# Mutating a nanobody against a Pleosporales peptidase A2 domain-containing protein

The target was a peptidase A2 domain-containing protein from Pleosporales, possibly just one domain of it.

Target sequence: MDTLPSPFSIEVNGKPIAKIGDGESTKTQAKVDSGSDAAVFELKNGRLGCGGWMLGRNLTEDRSMLPKKVLWFKMAEEQERTIQPVTAEKDGDSYVLMFGGKRLIEEDGDVLASLFDDELPIVIVKMK

Starting nanobody (VHH), numbered sequentially rather than by an antibody scheme: EVQLVESGGGLVQAGGSLRLSCVASGIDVRTAYMAWYRQPPGNERDWVATIFRSYIDYADSVKGRFTVSRDNAKNTLYLQMNSLEPEDTATYYCWDNQFDIWGQGTLVTVSS

Predicted complex (target, then binder):
């Protein structure tokens, strides 16, 4: 599904995806940080939005098997078609998010998407 | 504001070696997600290698012959190319994933 019914936050290994700062540039690396305000997202038509920003993977990525960056895109400066869609699948009473078809991981505070499906961290979608 | 400038291309005989440089500004090569690409004459850009923190991955066609490294003090990414073949003839580009920025490219010609 490409739309969720209400706003939500996202935690990776117990740490929320932090709200993007007002002064940040487009294509800023998304972070998890327990000491910052959690971002509150809406998912509509494959667009994972937070205020004037979208969270996602860049459409153009290298061909390596390394983890892919999950970035903040400032929508005043970006076109939606340059950002890979985000989808959700229901999993019991919660949801599993897919970033361009891949699951989230965290490494040293950076939010990334793994090209592999094993050894994934716990990702929690907290509906508001 | 992010700029990448490649250099070190030239004419080399098959079996020879070259080292390409990519001087970065506006990003830190220590932590940046960067890649080398190449564009053979009349063809599309092909991926060569990617570096991110301590991780490096290479295209199958260059494994064992090409090595990516960096000099953090000079904020420079390198591509060491050994055992060059005529099929390695291309314009080589440095690329940054975060900003989707390319350098101007540097031409490598490998003669037989």
């Amino acid at each position: 599904m490409d739309t969720l019914p209400s706003p939500f936050s996202i935690e990776v290994n117990g740490k929320p995806i932090a709200k993007i700062g007002d002064g940040e540039s487009t294509k800023t690396q998304a972070k998890v940080d327990s000491g910052s305000d959690a971002a509150v997202f809406e998912l509509k038509n494959g667009r994972l939005g937070c205020g004037g920003w979208m969270l996602g993977r860049n459409l153009t990525e290298d061909r390596s098997m390394l983890p892919k960056k999950v970035l903040w895109f400032k929508m005043a400066e970006e076109q939606e078609r340059t950002i890979q869609p985000v989808t959700a699948e229901k999993d019991g009473d919660s949801y599993v998010l897919m970033f361009g078809g891949k699951r989230l991981i965290e490494e040293d505070g950076d939010v990334l998407a793994s090209l592999f499906d094993d050894e994934l961290p716990i990702v929690i979608v907290k509906m508001k | 504001e992010v700029q990448l400038v490649e250099s070190g291309g030239g004419l080399v005989q098959a079996g020879g070696s070259l080292r390409l440089s990519c001087v970065a500004s506006g990003i830190d090569v220590r932590t940046a997600y960067m890649a080398w690409y190449r564009q053979p004459p009349g063809n599309e850009r092909d991926w060569v290698a990617t570096i991110f923190r301590s991780y490096i991955d290479y295209a199958d066609s260059v494994k064992g012959r090409f090595t990516v490294s960096r000099d953090n003090a000079k904020n420079t990414l390198y591509l060491q190319m050994n055992s060059l073949e005529p099929e390695d003839t291309a314009t080589y580009y440095c690329w940054d994933n975060q900003f989707d920025i390319w350098g101007q490219g540097t031409l490598v010609t490998v003669s037989s």

Every structure and binding outcome here was computed, and nothing was measured.

## Tyrosine in place of Asp57

Carrying tyrosine in place of the binder's Asp57, the predicted complex appeared less stable than that of the starting design, the current lead. The mutation traded a small CDR2 acid for a bulky aromatic ring. Neither binder could be placed reliably on the target, so no contact explained the loss.

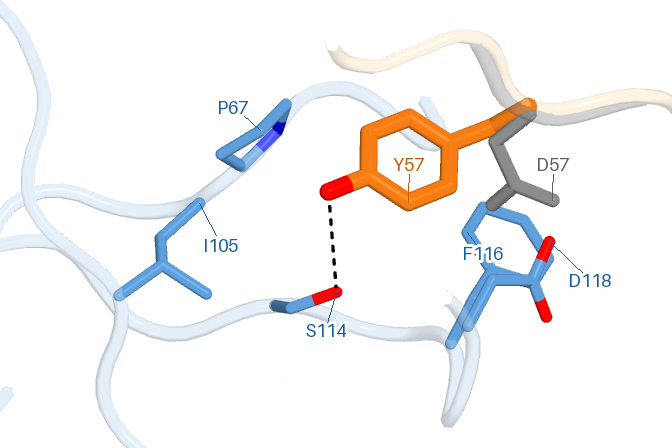
Tyrosine (orange) in place of Asp57 (gray), with the old binder laid onto the new pose and target Pro67, Ile105, Phe116 and Asp118 in blue. Throughout, dashed lines are the polar contacts of just the one model drawn; the text goes by what most predictions agree on, which may be fewer bonds.

## Arginine in place of Tyr33, tyrosine in place of Arg53, asparagine in place of Tyr55

The expected effect on affinity of arginine in place of Tyr33, tyrosine in place of Arg53 and asparagine in place of Tyr55 was detrimental. In effect, a positive charge moved from CDR2 to CDR1 and the binder lost an aromatic ring overall. The docking stayed uncertain, and no single mutation could be blamed.

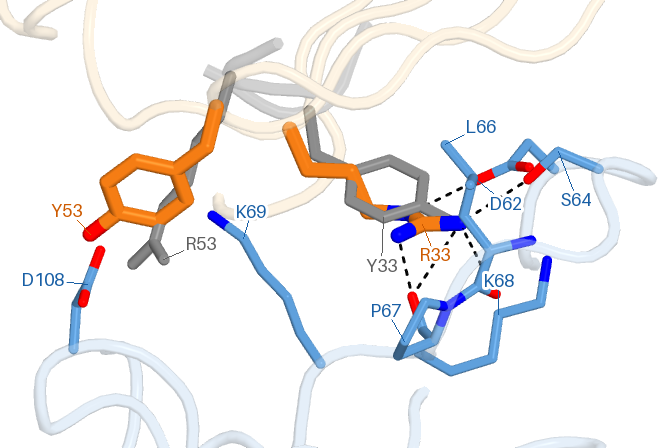
Arginine in place of Tyr33 and tyrosine in place of Arg53, with target Asp62, Leu66, Lys69 and Asp108.

## Phenylalanine in place of Tyr33 and Trp95, lysine in place of Tyr55

The next design had phenylalanine in place of both Tyr33 and Trp95 and lysine in place of Tyr55, a combination that tended to worsen predicted binding. CDR1 lost a hydroxyl, CDR2 gained a charge and CDR3 received a smaller ring. Again there was no trustworthy interface from which to read a cause.

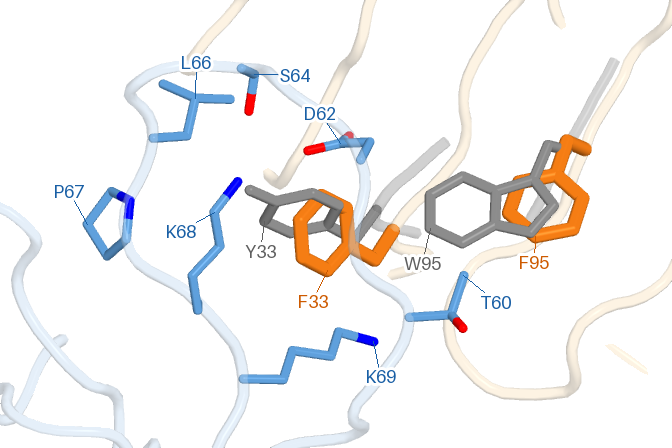
Phenylalanine in place of Tyr33 and Trp95, with target Thr60, Asp62, Pro67 and Lys69.

## Aspartate in place of Tyr33, glutamine in place of Thr50, lysine in place of Arg53

What aspartate in place of Tyr33, glutamine in place of Thr50 and lysine in place of Arg53 did, basically, was leave predicted binding about where it was. Unlike the start, this design did settle into a defined position. In CDR2, Gln50 lay against the target's Asp62, Ser64 and Leu66, while Lys53 formed salt bridges with target Asp108 and Asp110.

In CDR1, Asp33 paired with target Lys69 but also sat near target Asp62, and that repulsion may have offset the gains. The mutations were not kept.

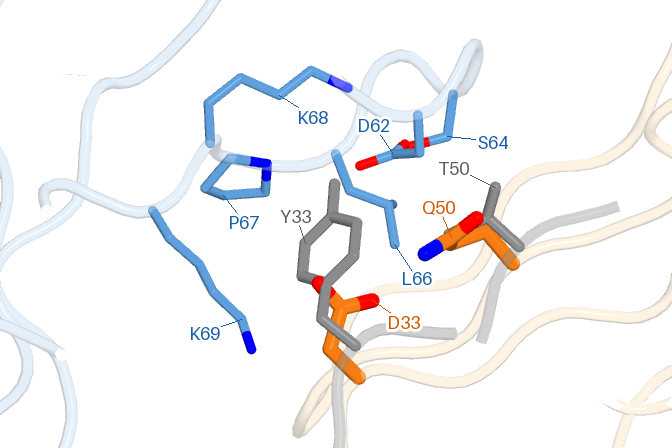
Aspartate in place of Tyr33 and glutamine in place of Thr50, with target Asp62, Ser64, Leu66 and Lys69.

## Valine in place of Tyr55, phenylalanine in place of Trp95, serine in place of Asp100

The binder with valine in place of Tyr55, phenylalanine in place of Trp95 and serine in place of Asp100 was predicted to underperform the current lead. These mutations shrank large side chains in CDR2 and CDR3 and removed a CDR3 charge. Less surface may have been available to bury, but without a dependable pose that remained a guess.

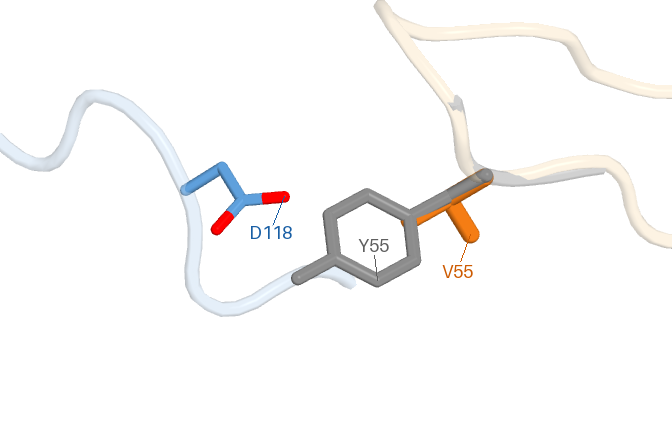
Valine in place of Tyr55, with the old binder laid onto the new pose and target Asp118 drawn.

## Histidine in place of Thr50, threonine in place of Asn97

With histidine in place of Thr50 and threonine in place of Asn97, modelled binding to the target was worse. CDR2 took on a ring where it had a small hydroxyl side chain, and CDR3 exchanged an amide for a branched residue. The binder's placement was too uncertain to show which mattered.

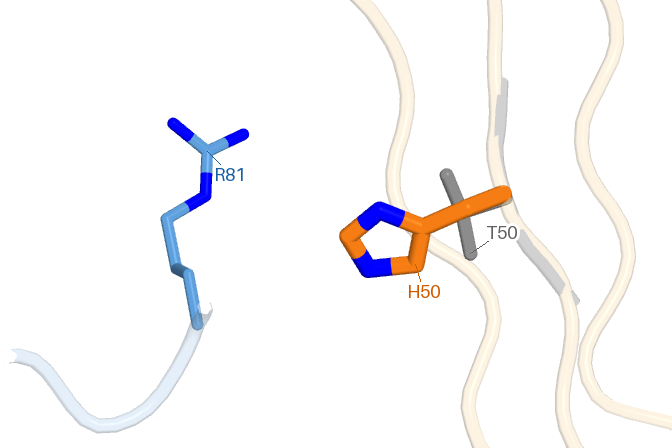
Histidine in place of Thr50, with the old binder laid onto the new pose and target Arg81 drawn.

## Phenylalanine in place of Tyr55

Carrying phenylalanine in place of Tyr55, the modelled complex appeared about as stable as the current lead. Only a hydroxyl was removed, yet the binder now had a defined pose, with this CDR2 ring resting on target Leu66 and Glu107. That alone brought no clear gain, and the starting design stayed in the lead.

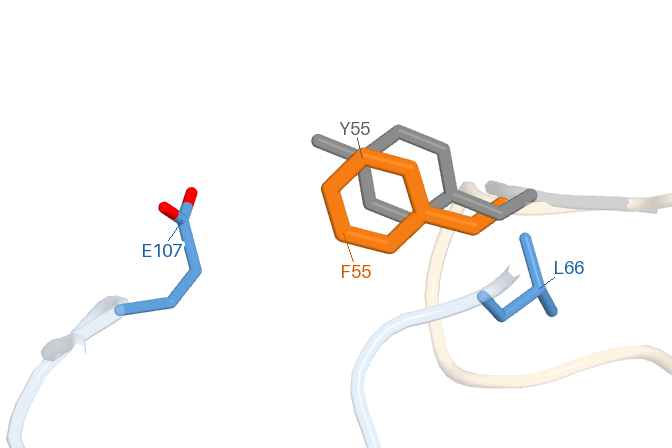
Phenylalanine in place of Tyr55, with target Leu66 and Glu107.

## Histidine in place of Asn97

For histidine in place of Asn97, the computed effect on affinity was detrimental. An imidazole is bulkier and more rigid than an amide and may have suited this CDR3 position poorly, though there were no reliable contacts to support that reading.

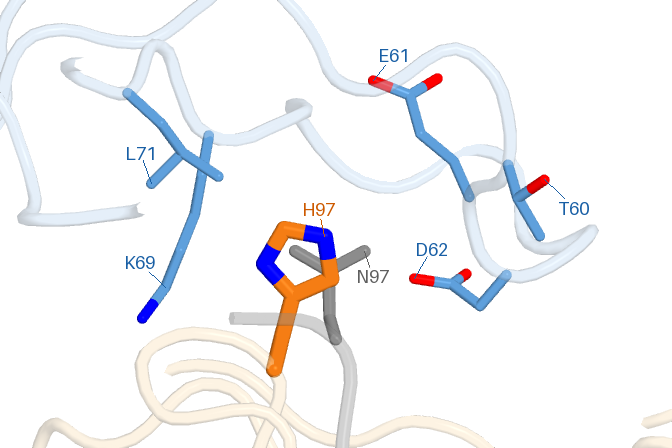
Histidine in place of Asn97, with target Thr60, Glu61, Asp62, Lys69 and Leu71.

## Histidine in place of Tyr33, glutamine in place of Asn97

Then came histidine in place of Tyr33 with glutamine in place of Asn97, which greatly improved predicted binding. Where the start had no settled interface, His33 in CDR1 now hydrogen-bonded to the backbone of target Pro67 and leaned on target Lys69. Gln97 in CDR3 made a backbone hydrogen bond to target Asn58 and lay against target Glu61.

Histidine offers a hydrogen-bond donor on a shorter side chain than tyrosine, which plausibly let CDR1 approach the target loop, while glutamine adds reach without charge. Neither was tried alone, so the credit belonged to the pair. This design became the current lead.

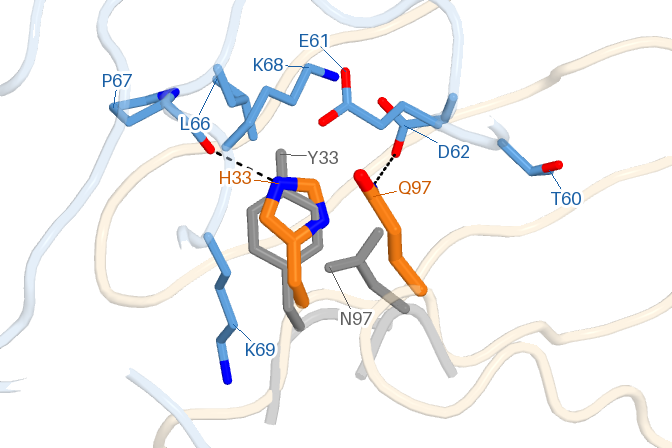
Histidine in place of Tyr33 and glutamine in place of Asn97, with target Glu61, Asp62, Pro67 and Lys69.

## Arginine in place of Phe52

What arginine in place of Phe52 did was reduce predicted binding sharply. The CDR2 phenyl ring had nestled against target Pro67, Lys69 and Leu112. Arginine kept the Leu112 contact and added salt bridges to target Glu107 and Asp110.

However, the binder's Thr31, His33 and Arg53 lost their backbone-mediated hydrogen bonds to target Lys69, Pro67 and Glu107, respectively, and Arg53 ended up near the like charge of target Lys31. The new ion pairs apparently could not replace a ring that helped seat the neighbouring loops.

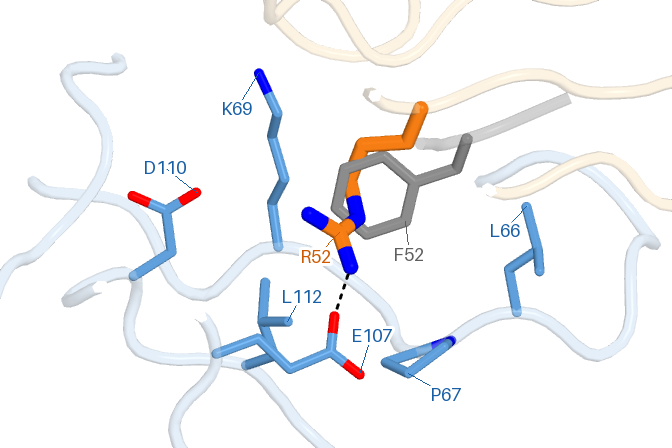
Arginine in place of Phe52, with target Pro67, Lys69, Glu107, Asp110 and Leu112.

## Tryptophan in place of Phe52, histidine in place of Tyr55 and Phe99

The binder with tryptophan in place of Phe52 and histidine in place of both Tyr55 and Phe99 fell far short of the current lead in the predictions. In CDR2, Trp52 retained only target Leu112, and His55 still touched target Leu66 and hydrogen-bonded to Glu107 but no longer reached Pro67. In CDR3, His99 gave up the contact that phenylalanine had made with target Lys27.

The hydrogen bonds from binder Thr31 and His33 vanished again. Keeping rings at these positions was evidently not enough, although the individual effects could not be separated.

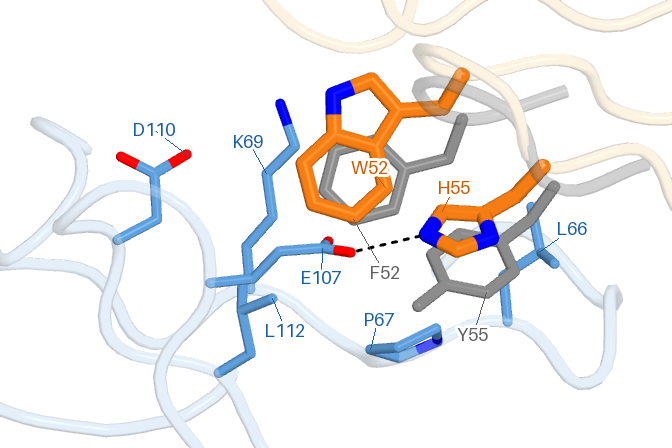
Tryptophan in place of Phe52 and histidine in place of Tyr55, with target Leu66, Pro67, Glu107 and Leu112.

## Lysine in place of Thr50, leucine in place of Tyr55

With lysine in place of Thr50 and leucine in place of Tyr55, computed binding was far worse, and the binder no longer docked convincingly. Its Thr50 had hydrogen-bonded to target Asp62 while fitting against Ser64 and Leu66, and its Tyr55 had hydrogen-bonded to target Glu107. Lysine may have been too long for that spot despite its complementary charge, and a leucine side chain cannot hydrogen-bond. Either could have been responsible.

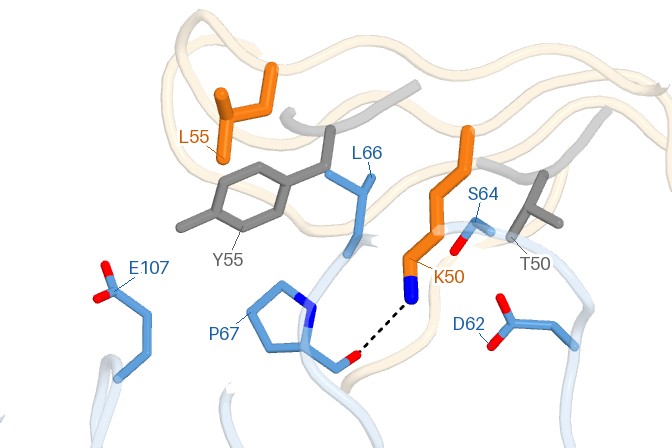
Lysine in place of Thr50 and leucine in place of Tyr55, with target Asp62, Ser64, Leu66 and Glu107.

## Aspartate in place of Gln97

Carrying aspartate in place of Gln97, the predicted complex appeared much less stable than the current lead. This CDR3 residue exchanged its contacts with target Asn58 and Glu61 for a salt bridge to target Lys69. Binder Thr31 and His33 lost their hydrogen bonds, binder Trp95 left target Thr60, and framework residues Tyr37 and Arg45 picked up target Arg63.

That pattern suggested a shift of the whole binder, perhaps because the short acid was drawn toward the lysine and away from the target's acidic Glu61.

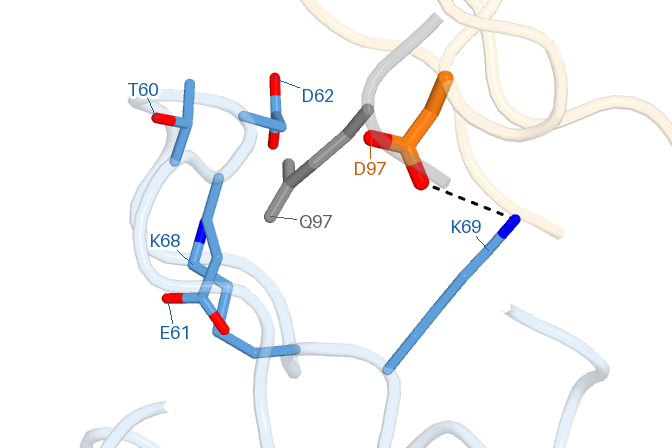
Aspartate in place of Gln97, with target Thr60, Glu61, Asp62, Lys68 and Lys69.

## Glutamate in place of Thr50, tryptophan in place of Phe52, arginine in place of Gln98

The predicted effect of glutamate in place of Thr50, tryptophan in place of Phe52 and arginine in place of Gln98 was strongly detrimental, leaving no credible pose. Gln98 in CDR3 had hydrogen-bonded to target Lys69 and the backbone of Lys27, and touched Leu71, so arginine brought a positive charge among lysines. Glutamate likewise put an acid where threonine had bonded to target Asp62, and tryptophan enlarged the ring beside target Pro67. All were plausible culprits, but none was isolated.

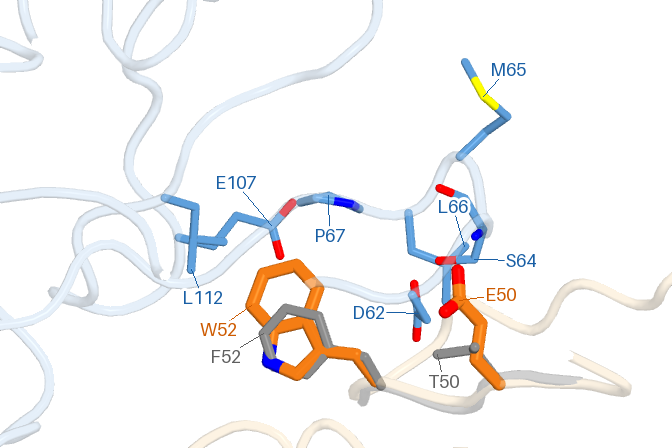
Tryptophan in place of Phe52 and glutamate in place of Thr50, with the variant laid onto the earlier design's pose and target Asp62, Leu66, Pro67 and Leu112 drawn.

## Lysine in place of His33

Next was lysine in place of His33, which worsened modelled binding greatly. Histidine had bonded to the backbone of target Pro67 and rested on Lys69, whereas the mutant could not be positioned with confidence. A flexible, charged chain was probably a poor substitute for a compact ring, especially beside a target lysine.

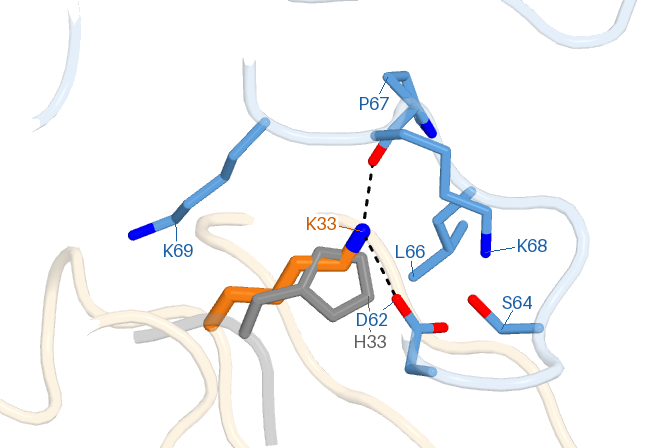
Lysine in place of His33, with target Asp62, Pro67, Lys68 and Lys69.

## Leucine in place of Ile56

What leucine in place of Ile56 did, basically, was boost predicted binding. This CDR2 residue only grazed target Leu66, both before and after, so the contacts did not explain the gain. Moving the side-chain branch away from the backbone may have eased the local conformation. The mutation was carried forward into the current lead.

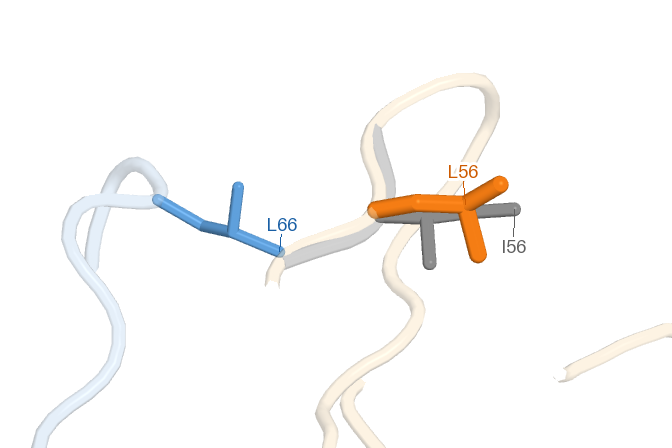
Leucine in place of Ile56, with target Leu66.

## Lysine in place of Arg53, aspartate in place of Ser54, arginine in place of Tyr55

The binder with lysine in place of Arg53, aspartate in place of Ser54 and arginine in place of Tyr55 was predicted to outbind the current lead, and replaced it. In CDR2, Arg55 preserved the tyrosine's packing against target Leu66 and Pro67 while turning a hydrogen bond with Glu107 into a salt bridge. Binder Lys53 kept salt bridges to target Glu107 and Asp108, but lost the one to Asp110 and the bond to the Glu107 backbone. Binder Asp54, like the serine before it, made no consistent contact.

Elsewhere, binder His33 gained a hydrogen bond to target Asp62 and contact with Leu66, and binder Gln97 moved its packing from target Glu61 to Lys68. Binder His33 and Phe52 both came off target Lys69. Arginine's long stem and charged tip seemed well matched to a hydrophobic patch bordered by acids, but the gain could only be assigned to the mutations together.

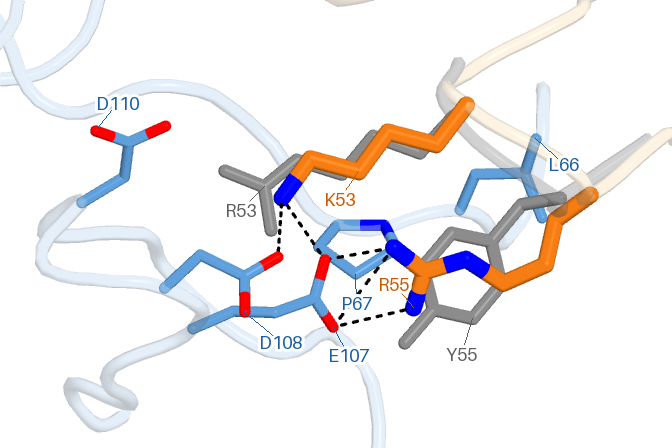
Lysine in place of Arg53 and arginine in place of Tyr55, with target Leu66, Pro67, Glu107, Asp108 and Asp110.

## The resulting design and what the target favored

The best design carried His33, Lys53, Asp54, Arg55, Leu56 and Gln97. It had a confidently modelled interface and was predicted to bind far better than the start.

Final sequence: EVQLVESGGGLVQAGGSLRLSCVASGIDVRTAHMAWYRQPPGNERDWVATIFKDRLDYADSVKGRFTVSRDNAKNTLYLQMNSLEPEDTATYYCWDQQFDIWGQGTLVTVSS

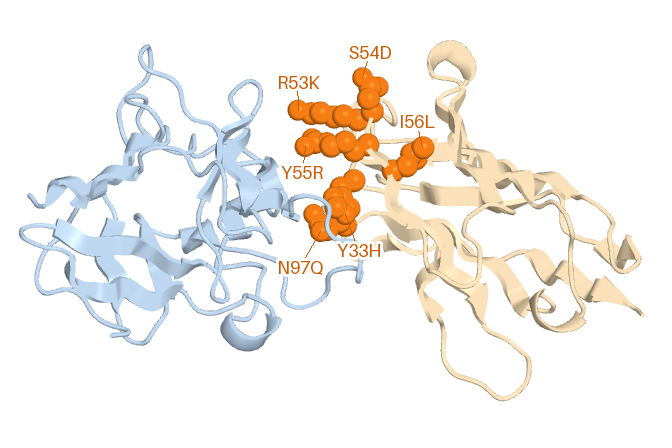
The whole final complex, with the target pale blue, the binder pale orange and the side chains that differ from the start as orange spheres.

The predictions favored a binder that wrapped the target stretch from Asn58 to Lys69. They preferred histidine at binder position 33 together with neutral glutamine at 97, and phenylalanine at 52 against target Pro67 and Leu112. Leucine was preferred to isoleucine at 56, for unclear reasons. On the evidence of combined mutations only, they also favored a small threonine at 50 beside target Asp62, glutamine at 98 among the target's lysines, phenylalanine at 99, and long positive side chains at 53 and 55 facing the acids around target Glu107. The binder's Thr31, Tyr37, Trp47, Asp57 and Trp95 completed the interface.

The predictions disfavored lysine at binder position 33, arginine at 52, and aspartate or histidine at 97, and no design with a larger residue at 50 improved. New salt bridges did not rescue designs that lost the hydrogen bonds from binder Thr31 and His33 to target Lys69 and Pro67. Added charge fared best at the tip of CDR2, where those bonds stayed intact.